Scientist: The target is a ubiquitin-like domain-containing protein from unclassified Candidatus Micrarchaeota.

Target sequence: MSEFNIKVTQTTSGKEIILAVEGDYSVSSVLEVLAENLHLKDRFVLATKENKILNPDMTLEEAEIKENQELLLIPDPTGG

Starting nanobody: QVQLQESGGGLVQPGGSLRLSCAASGSISSLDIMGWYRQDPGKGRELVALIYKSGTEKYAGSVKGRFTISRDNAKNTVYLEMSSLKPEDTAVYYCNAVKYPGDTEFDDFWGQGTQVTVSS

Predicted complex (target, then binder):
Amino acid sequence: MSEFNIKVTQTTSGKEIILAVEGDYSVSSVLEVLAENLHLKDRFVLATKENKILNPDMTLEEAEIKENQELLLIPDPTGG
Amino acid sequence: QVQLQESGGGLVQPGGSLRLSCAASGSISSLDIMGWYRQDPGKGRELVALIYKSGTEKYAGSVKGRFTISRDNAKNTVYLEMSSLKPEDTAVYYCNAVKYPGDTEFDDFWGQGTQVTVSS
Repeated sequence: MSEFNIKVTQTTSGKEIILAVEGDYSVSSVLEVLAENLHLKDRFVLATKENKILNPDMTLEEAEIKENQELLLIPDPTGG
Repeated sequence: QVQLQESGGGLVQPGGSLRLSCAASGSISSLDIMGWYRQDPGKGRELVALIYKSGTEKYAGSVKGRFTISRDNAKNTVYLEMSSLKPEDTAVYYCNAVKYPGDTEFDDFWGQGTQVTVSS
């Protein structure tokens, strides 16, 4: 499984991070890495630029996330 | 659809206070998050404060202790009480509201913005 990059934008700050991932990573594992890298104190979810929220139990491959995909990190509606 | 109507912006001297309001209308039965963002000259839009339907409040570090967000869930109106205003607070302030229908999508809505100018 080859490594590829995705770009994640934190919508609350405008910060962008480029993350190296593999297709068999779960969305929840990517969220954990982002929380560590961005020092997140709150709960977030990942979404596409088309405003679709990614299921945390899916892999990136199952969610059809591809090389250089742009994703949004948005607040979790259950909030805080 | 949801429409947001902002009010309360204006010109104020340093140390002054303002209260911003944002009323939501339209299909407003389930707004999960409301909040305020601002756009500084020469920068992108950034978070000021969020309030969740639960009442949980979040603030940018730069405004913590000076600004208070509150929400009337029955009226789908969010308020921002701004005190101890500084020239650095000068920006266009945008109201934001977010829905999460079915937990598989999100819809966000924005007001037109209201100018806050803090100048001596």

All structures and effects here are computed, and none comes from a binding measurement.

Numbering sequentially along each chain, what does histidine in place of the nanobody's Asp103, in CDR3, do?

Colleague: It is predicted to stabilize the complex. The aspartate only grazes the target's Ile53, whereas histidine rests against the target's Pro77. A flat ring probably suits proline's nonpolar surface better than a small charged group does. We keep His103.

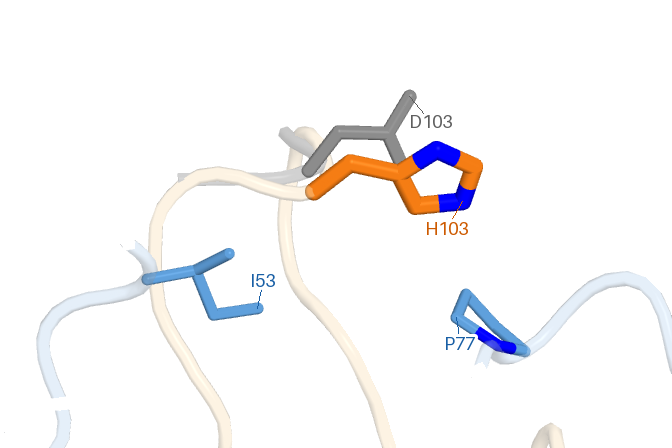
Histidine in place of Asp103 near the target's Ile53 and Pro77, with the old side chain gray, the new one orange and target residues blue. The close-ups each come from a single predicted structure, whose polar contacts are dashed; only those that persist from model to model count as bonds in the text.

Scientist: What about arginine in place of Tyr52 in CDR2, with isoleucine in place of Phe106 in CDR3?

Colleague: The calculation strongly disfavors the pair and finds no reliable binding arrangement. Tyr52 had lain against the target's Pro77 and Gly79. Phe106 had nestled among the target's Ala47, Asn51, Ile53, Leu72 and Ile74, its backbone hydrogen-bonding to Asn51. Losing either aromatic ring could be responsible.

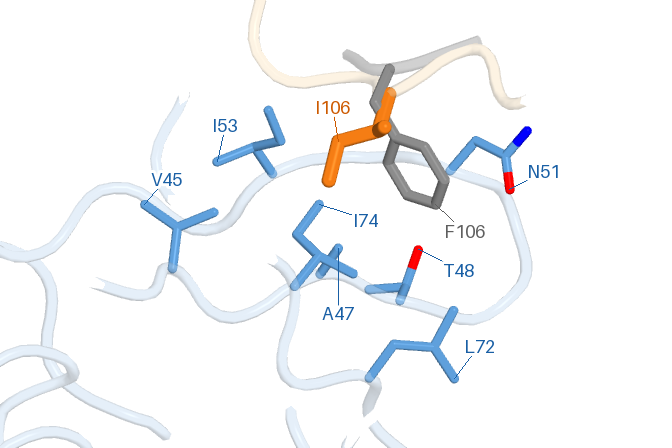
Isoleucine in place of Phe106, laid onto the earlier design's pose, with target residues including Ala47, Asn51, Ile53, Leu72 and Ile74.

Scientist: And glutamate in place of Asp107, also in CDR3?

Colleague: This variant is favored over the best design so far, and Glu107 is carried forward. Neither acidic side chain holds a steady contact with the target, and the nanobody's His103 loses its contact with the target's Pro77, so the contacts don't explain the gain.

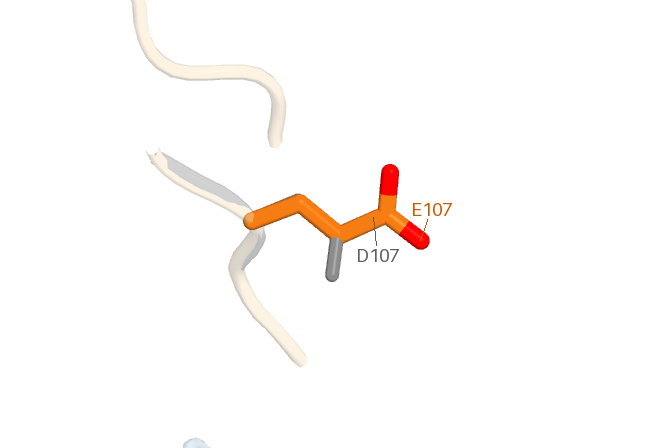
Glutamate in place of Asp107, with no target residue close enough to be drawn.

Scientist: Suppose we put alanine in place of Thr56 in CDR2 and arginine in place of Tyr100 in CDR3.

Colleague: Together they are predicted to destabilize the complex greatly. Alanine still touches the target's Gly80, as threonine did. Tyr100 had met the target's Ile53, Ile74 and Pro77 and hydrogen-bonded to the Pro75 backbone, while arginine reaches only Pro77 and Thr78. The nanobody's Tyr52 also loses Pro77, and its Phe106 loses the target's Leu72. I suspect the charged arginine suits this nonpolar patch poorly, though the replacements aren't separated.

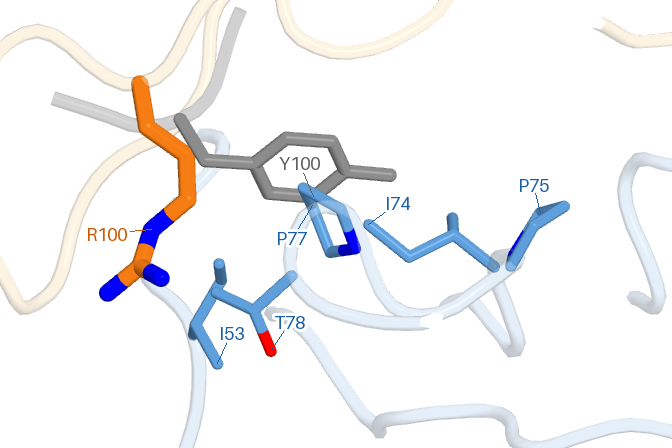
Arginine in place of Tyr100, with the target's Ile53, Ile74, Pro75, Pro77 and Thr78.

Scientist: How does tyrosine in place of His103 fare?

Colleague: The calculation favors it. In the best design so far, histidine only brushes the target's Ile53, Pro77 and Thr78. Tyrosine settles against Pro77 and Thr78, probably because its larger ring reaches that loop more easily. Tyr103 stays.

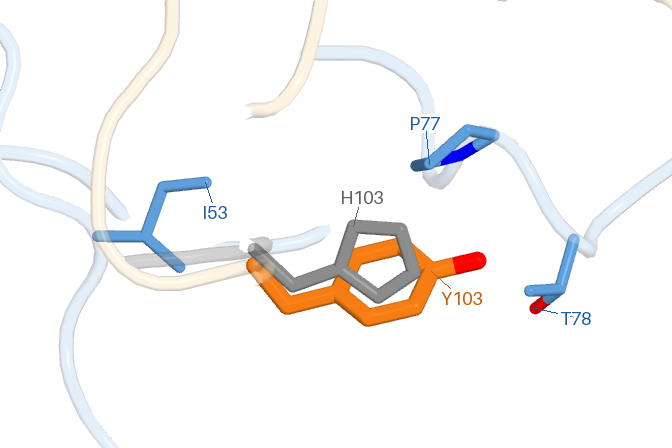
Tyrosine in place of His103, with the target's Ile53, Pro77 and Thr78.

Scientist: What happens with leucine in place of Val98 and phenylalanine in place of Tyr100, both in CDR3?

Colleague: This pair is predicted to stabilize the complex, and both are kept. Valine had no lasting contact, while leucine just reaches the target's Pro75. Phenylalanine gives up the hydrogen bond to Pro75 but stays against the target's Ile53, Ile74 and Pro77, suggesting that the ring matters more than the hydroxyl. The nanobody's Tyr103 also gains a hydrogen bond to the target's Asp76. Neither replacement can be credited alone.

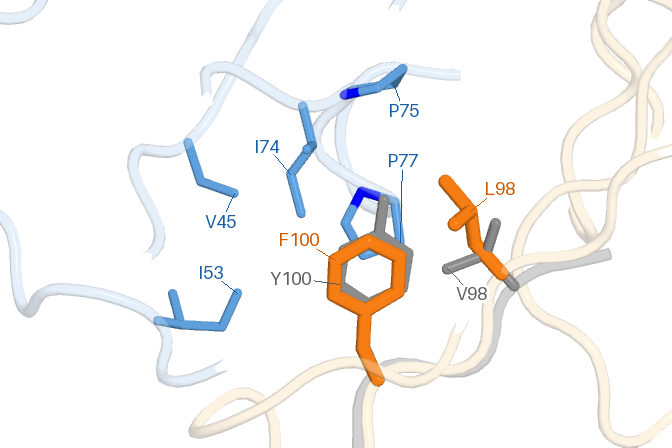
Phenylalanine in place of Tyr100 and leucine in place of Val98, with target residues including Ile53, Ile74, Pro75 and Pro77.

Scientist: And alanine in place of Glu107?

Colleague: The calculation neither favors nor disfavors it, so Glu107 remains. Neither residue engages the target steadily. Since alanine does about as well, glutamate's earlier advantage over aspartate probably doesn't depend on having a negative charge here.

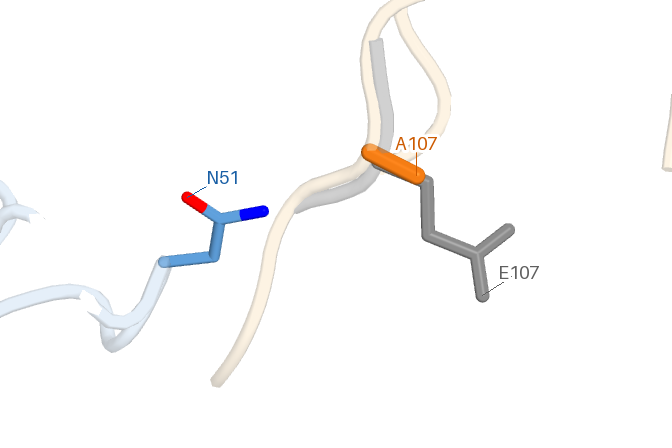
Alanine in place of Glu107, with the target's Asn51.

Scientist: What about leucine in place of Ile33 in CDR1, plus glutamine in place of Tyr52?

Colleague: A large destabilization of the complex is predicted. Ile33 touches the target's Pro75 and Pro77, but leucine retains only Pro75. Tyr52 covers the target's Pro77, Gly79 and Gly80, whereas glutamine merely skims Asp76, Pro77 and Gly79. The nanobody's Thr56 loses the target's Gly80 too. A flexible polar chain may be a poor substitute for a broad ring here, though leucine could share the blame.

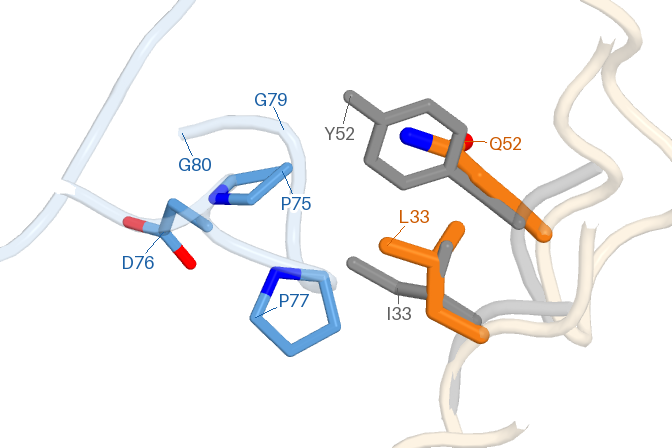
Glutamine in place of Tyr52 and leucine in place of Ile33, with the target's Pro75, Asp76, Pro77, Gly79 and Gly80.

Scientist: Back in CDR3, what does leucine in place of Thr104 do?

Colleague: It is heavily disfavored. The backbone hydrogen bond to the target's Ile53 survives, and leucine adds contacts with Ile53 and Asn55, while the nanobody's Leu98 closes on the target's Pro75. But the neighboring Tyr103 loses its hold on the target's Asp76, Pro77 and Thr78. The bulkier side chain may shift the loop, costing more than its new contacts bring.

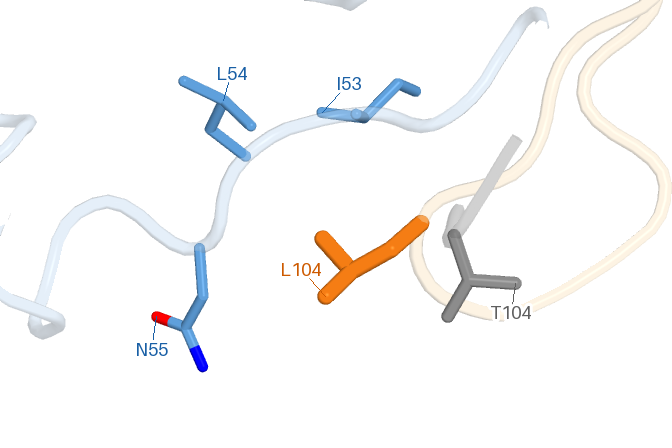
Leucine in place of Thr104, with the target's Ile53, Leu54 and Asn55.

Scientist: How about valine in place of Ile33, with asparagine in place of Tyr52?

Colleague: These are predicted to destabilize the complex sharply. Valine keeps the target's Pro77 but loses Pro75, and asparagine has only glancing contact with Pro77, Thr78 and Gly79. The nanobody's Thr56 comes away from the target's Gly80, and its Tyr103 from Thr78. Smaller side chains seem to leave the target's tail poorly supported. Every variant lacking Tyr52 has fared badly, although always with a second replacement.

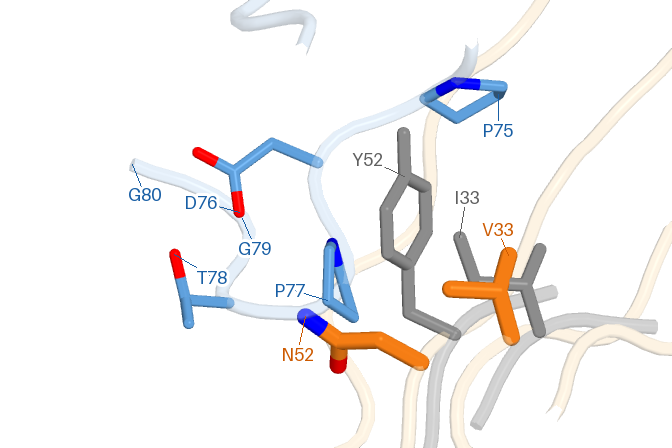
Asparagine in place of Tyr52 and valine in place of Ile33, with the target's Pro75 through Gly80.

Scientist: And proline in place of Glu105 in CDR3?

Colleague: The calculation disfavors it by a wide margin. Glutamate lightly touches the target's Asn51, Lys52 and Ile53, and proline sits against Asn51 alone. The nanobody's Tyr103 again lets go of the target's Asp76, Pro77 and Thr78. Proline restricts the backbone, and may distort the loop between residues 104 and 106, which both hydrogen-bond to the target's backbone.

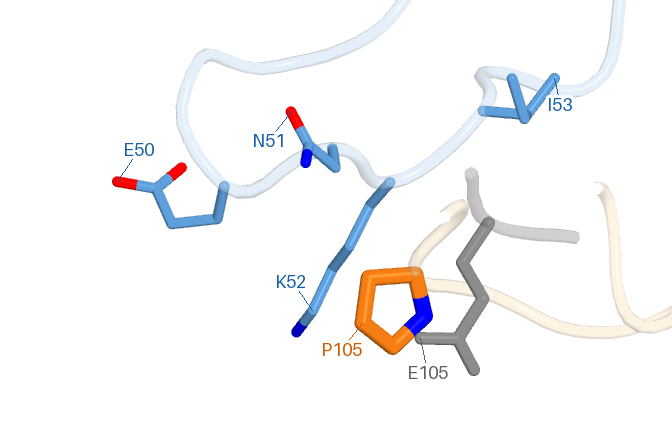
Proline in place of Glu105, with the target's Glu50, Asn51, Lys52 and Ile53.

Scientist: What follows from serine in place of Leu50 in CDR2?

Colleague: The complex is predicted to be destabilized. Leucine offers the target's Pro75 a nonpolar partner, while the small, polar serine makes no steady contact. In the framework, Leu47 loses its contact and backbone hydrogen bond with the target's Thr12. The nanobody's Arg45 gains hydrogen bonds to the backbone of the target's Thr11, Thr12 and Ser13, apparently without making up the loss.

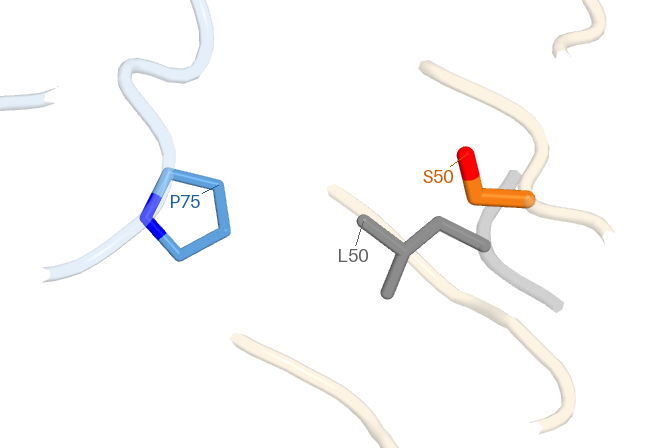
Serine in place of Leu50, with the target's Pro75.

Scientist: And histidine in place of Asp108 in CDR3?

Colleague: That is disfavored by the calculation. Neither residue has a stable target contact, but a hydrogen bond from the backbone of the nanobody's Phe106 to the target's Asn51 disappears. The effect may be indirect, with aspartate helping to shape the loop.

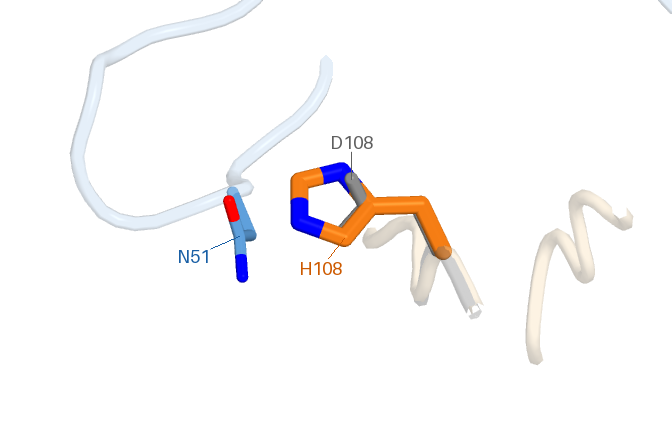
Histidine in place of Asp108, with the target's Asn51.

Scientist: What does glutamate in place of Lys58, in CDR2, do?

Colleague: It is predicted to destabilize the complex. Lysine forms a salt bridge with the target's Asp42. Glutamate still touches Asp42 but brings a negative charge up against another, presumably turning attraction into repulsion.

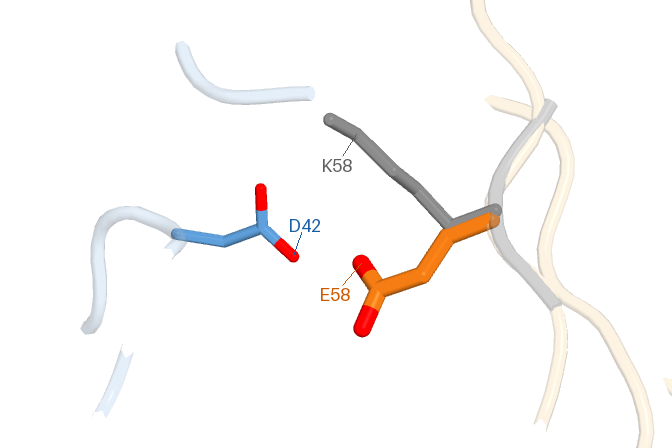
Glutamate in place of Lys58, with the target's Asp42.

Scientist: How does tryptophan in place of Phe100 compare?

Colleague: It is strongly disfavored. Tryptophan keeps the target's Ile53 and Pro77 but loses Ile74. The nanobody's Tyr103 loses its hydrogen bond to the target's Asp76, and its Phe106 slips off Leu72. The double ring is probably too bulky for a site that accommodates phenylalanine or tyrosine.

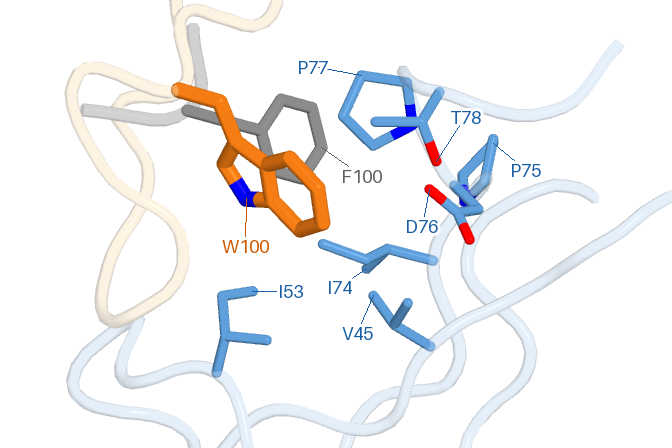
Tryptophan in place of Phe100, with target residues including Ile53, Ile74, Asp76 and Pro77.

Scientist: And isoleucine in place of Thr56?

Colleague: The complex is predicted to be about as stable as before, so Thr56 stays. Isoleucine preserves contact with the target's Gly80 but cannot make threonine's hydrogen bond to its backbone. That bond may be worth little, or the added nonpolar surface may offset its loss.

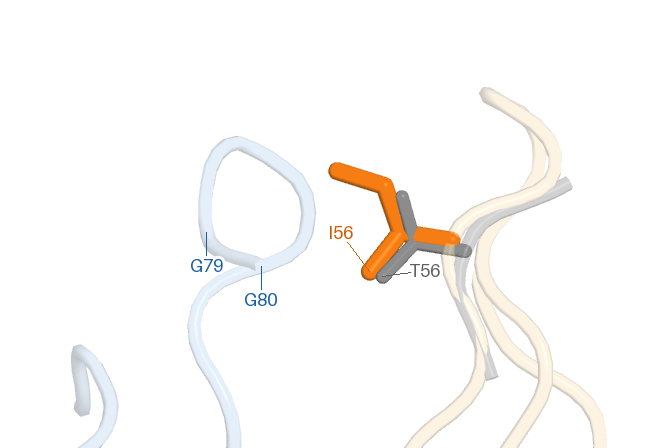
Isoleucine in place of Thr56, with the target's Gly79 and Gly80.

Scientist: What about glutamine in place of Phe106?

Colleague: The calculation strongly disfavors it, and no dependable model of the complex emerges. Phenylalanine fills the largely nonpolar patch formed by the target's Ala47, Ile53, Leu72 and Ile74, beside Asn51, where a polar amide is probably a poor fit. Here Phe106 changes alone, so its importance is clear. That fits the earlier isoleucine variant, without isolating isoleucine's effect.

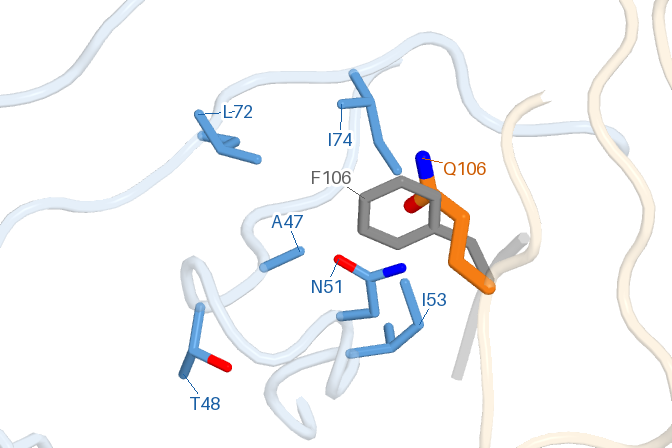
Glutamine in place of Phe106, laid onto the earlier design's pose, with target residues including Ala47, Asn51, Ile53, Leu72 and Ile74.

Scientist: Which design comes out best overall?

Colleague: The one carrying Leu98, Phe100, Tyr103 and Glu107, all in CDR3. The calculation favors it greatly over the starting nanobody and models its interface with confidence.

Final sequence: QVQLQESGGGLVQPGGSLRLSCAASGSISSLDIMGWYRQDPGKGRELVALIYKSGTEKYAGSVKGRFTISRDNAKNTVYLEMSSLKPEDTAVYYCNALKFPGYTEFEDFWGQGTQVTVSS

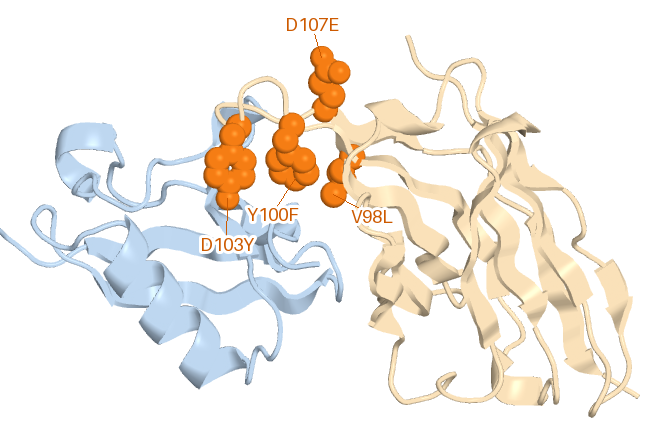
The whole final complex, with the target pale blue, the nanobody pale orange and the side chains that differ from the start as orange spheres.

Scientist: So what does this target want from a binder?

Colleague: The predictions favor aromatic rings of fitting size in CDR3: Phe106 in the target's nonpolar patch around Ile53, Leu72 and Ile74, Phe100 between its Ile53, Ile74 and Pro77, and Tyr103 against its Asp76, Pro77 and Thr78. The backbones of the binder's Thr104 and Phe106 hydrogen-bond to the target's Ile53 and Asn51.

Elsewhere they favor a nonpolar Leu50 against the target's Pro75 and a positive Lys58 facing its Asp42. The binder's Ile33 and Tyr52 look worth keeping along the target's proline- and glycine-rich tail, though neither is changed alone. Position 56 tolerates isoleucine, and position 107 alanine.

The predictions argue against glutamine at the binder's position 106, tryptophan and probably arginine at 100, serine at 50 and a negative charge at 58. They also disfavor leucine at 104, proline at 105 and histidine at 108, each of which costs a nearby CDR3 residue some of its hold on the target.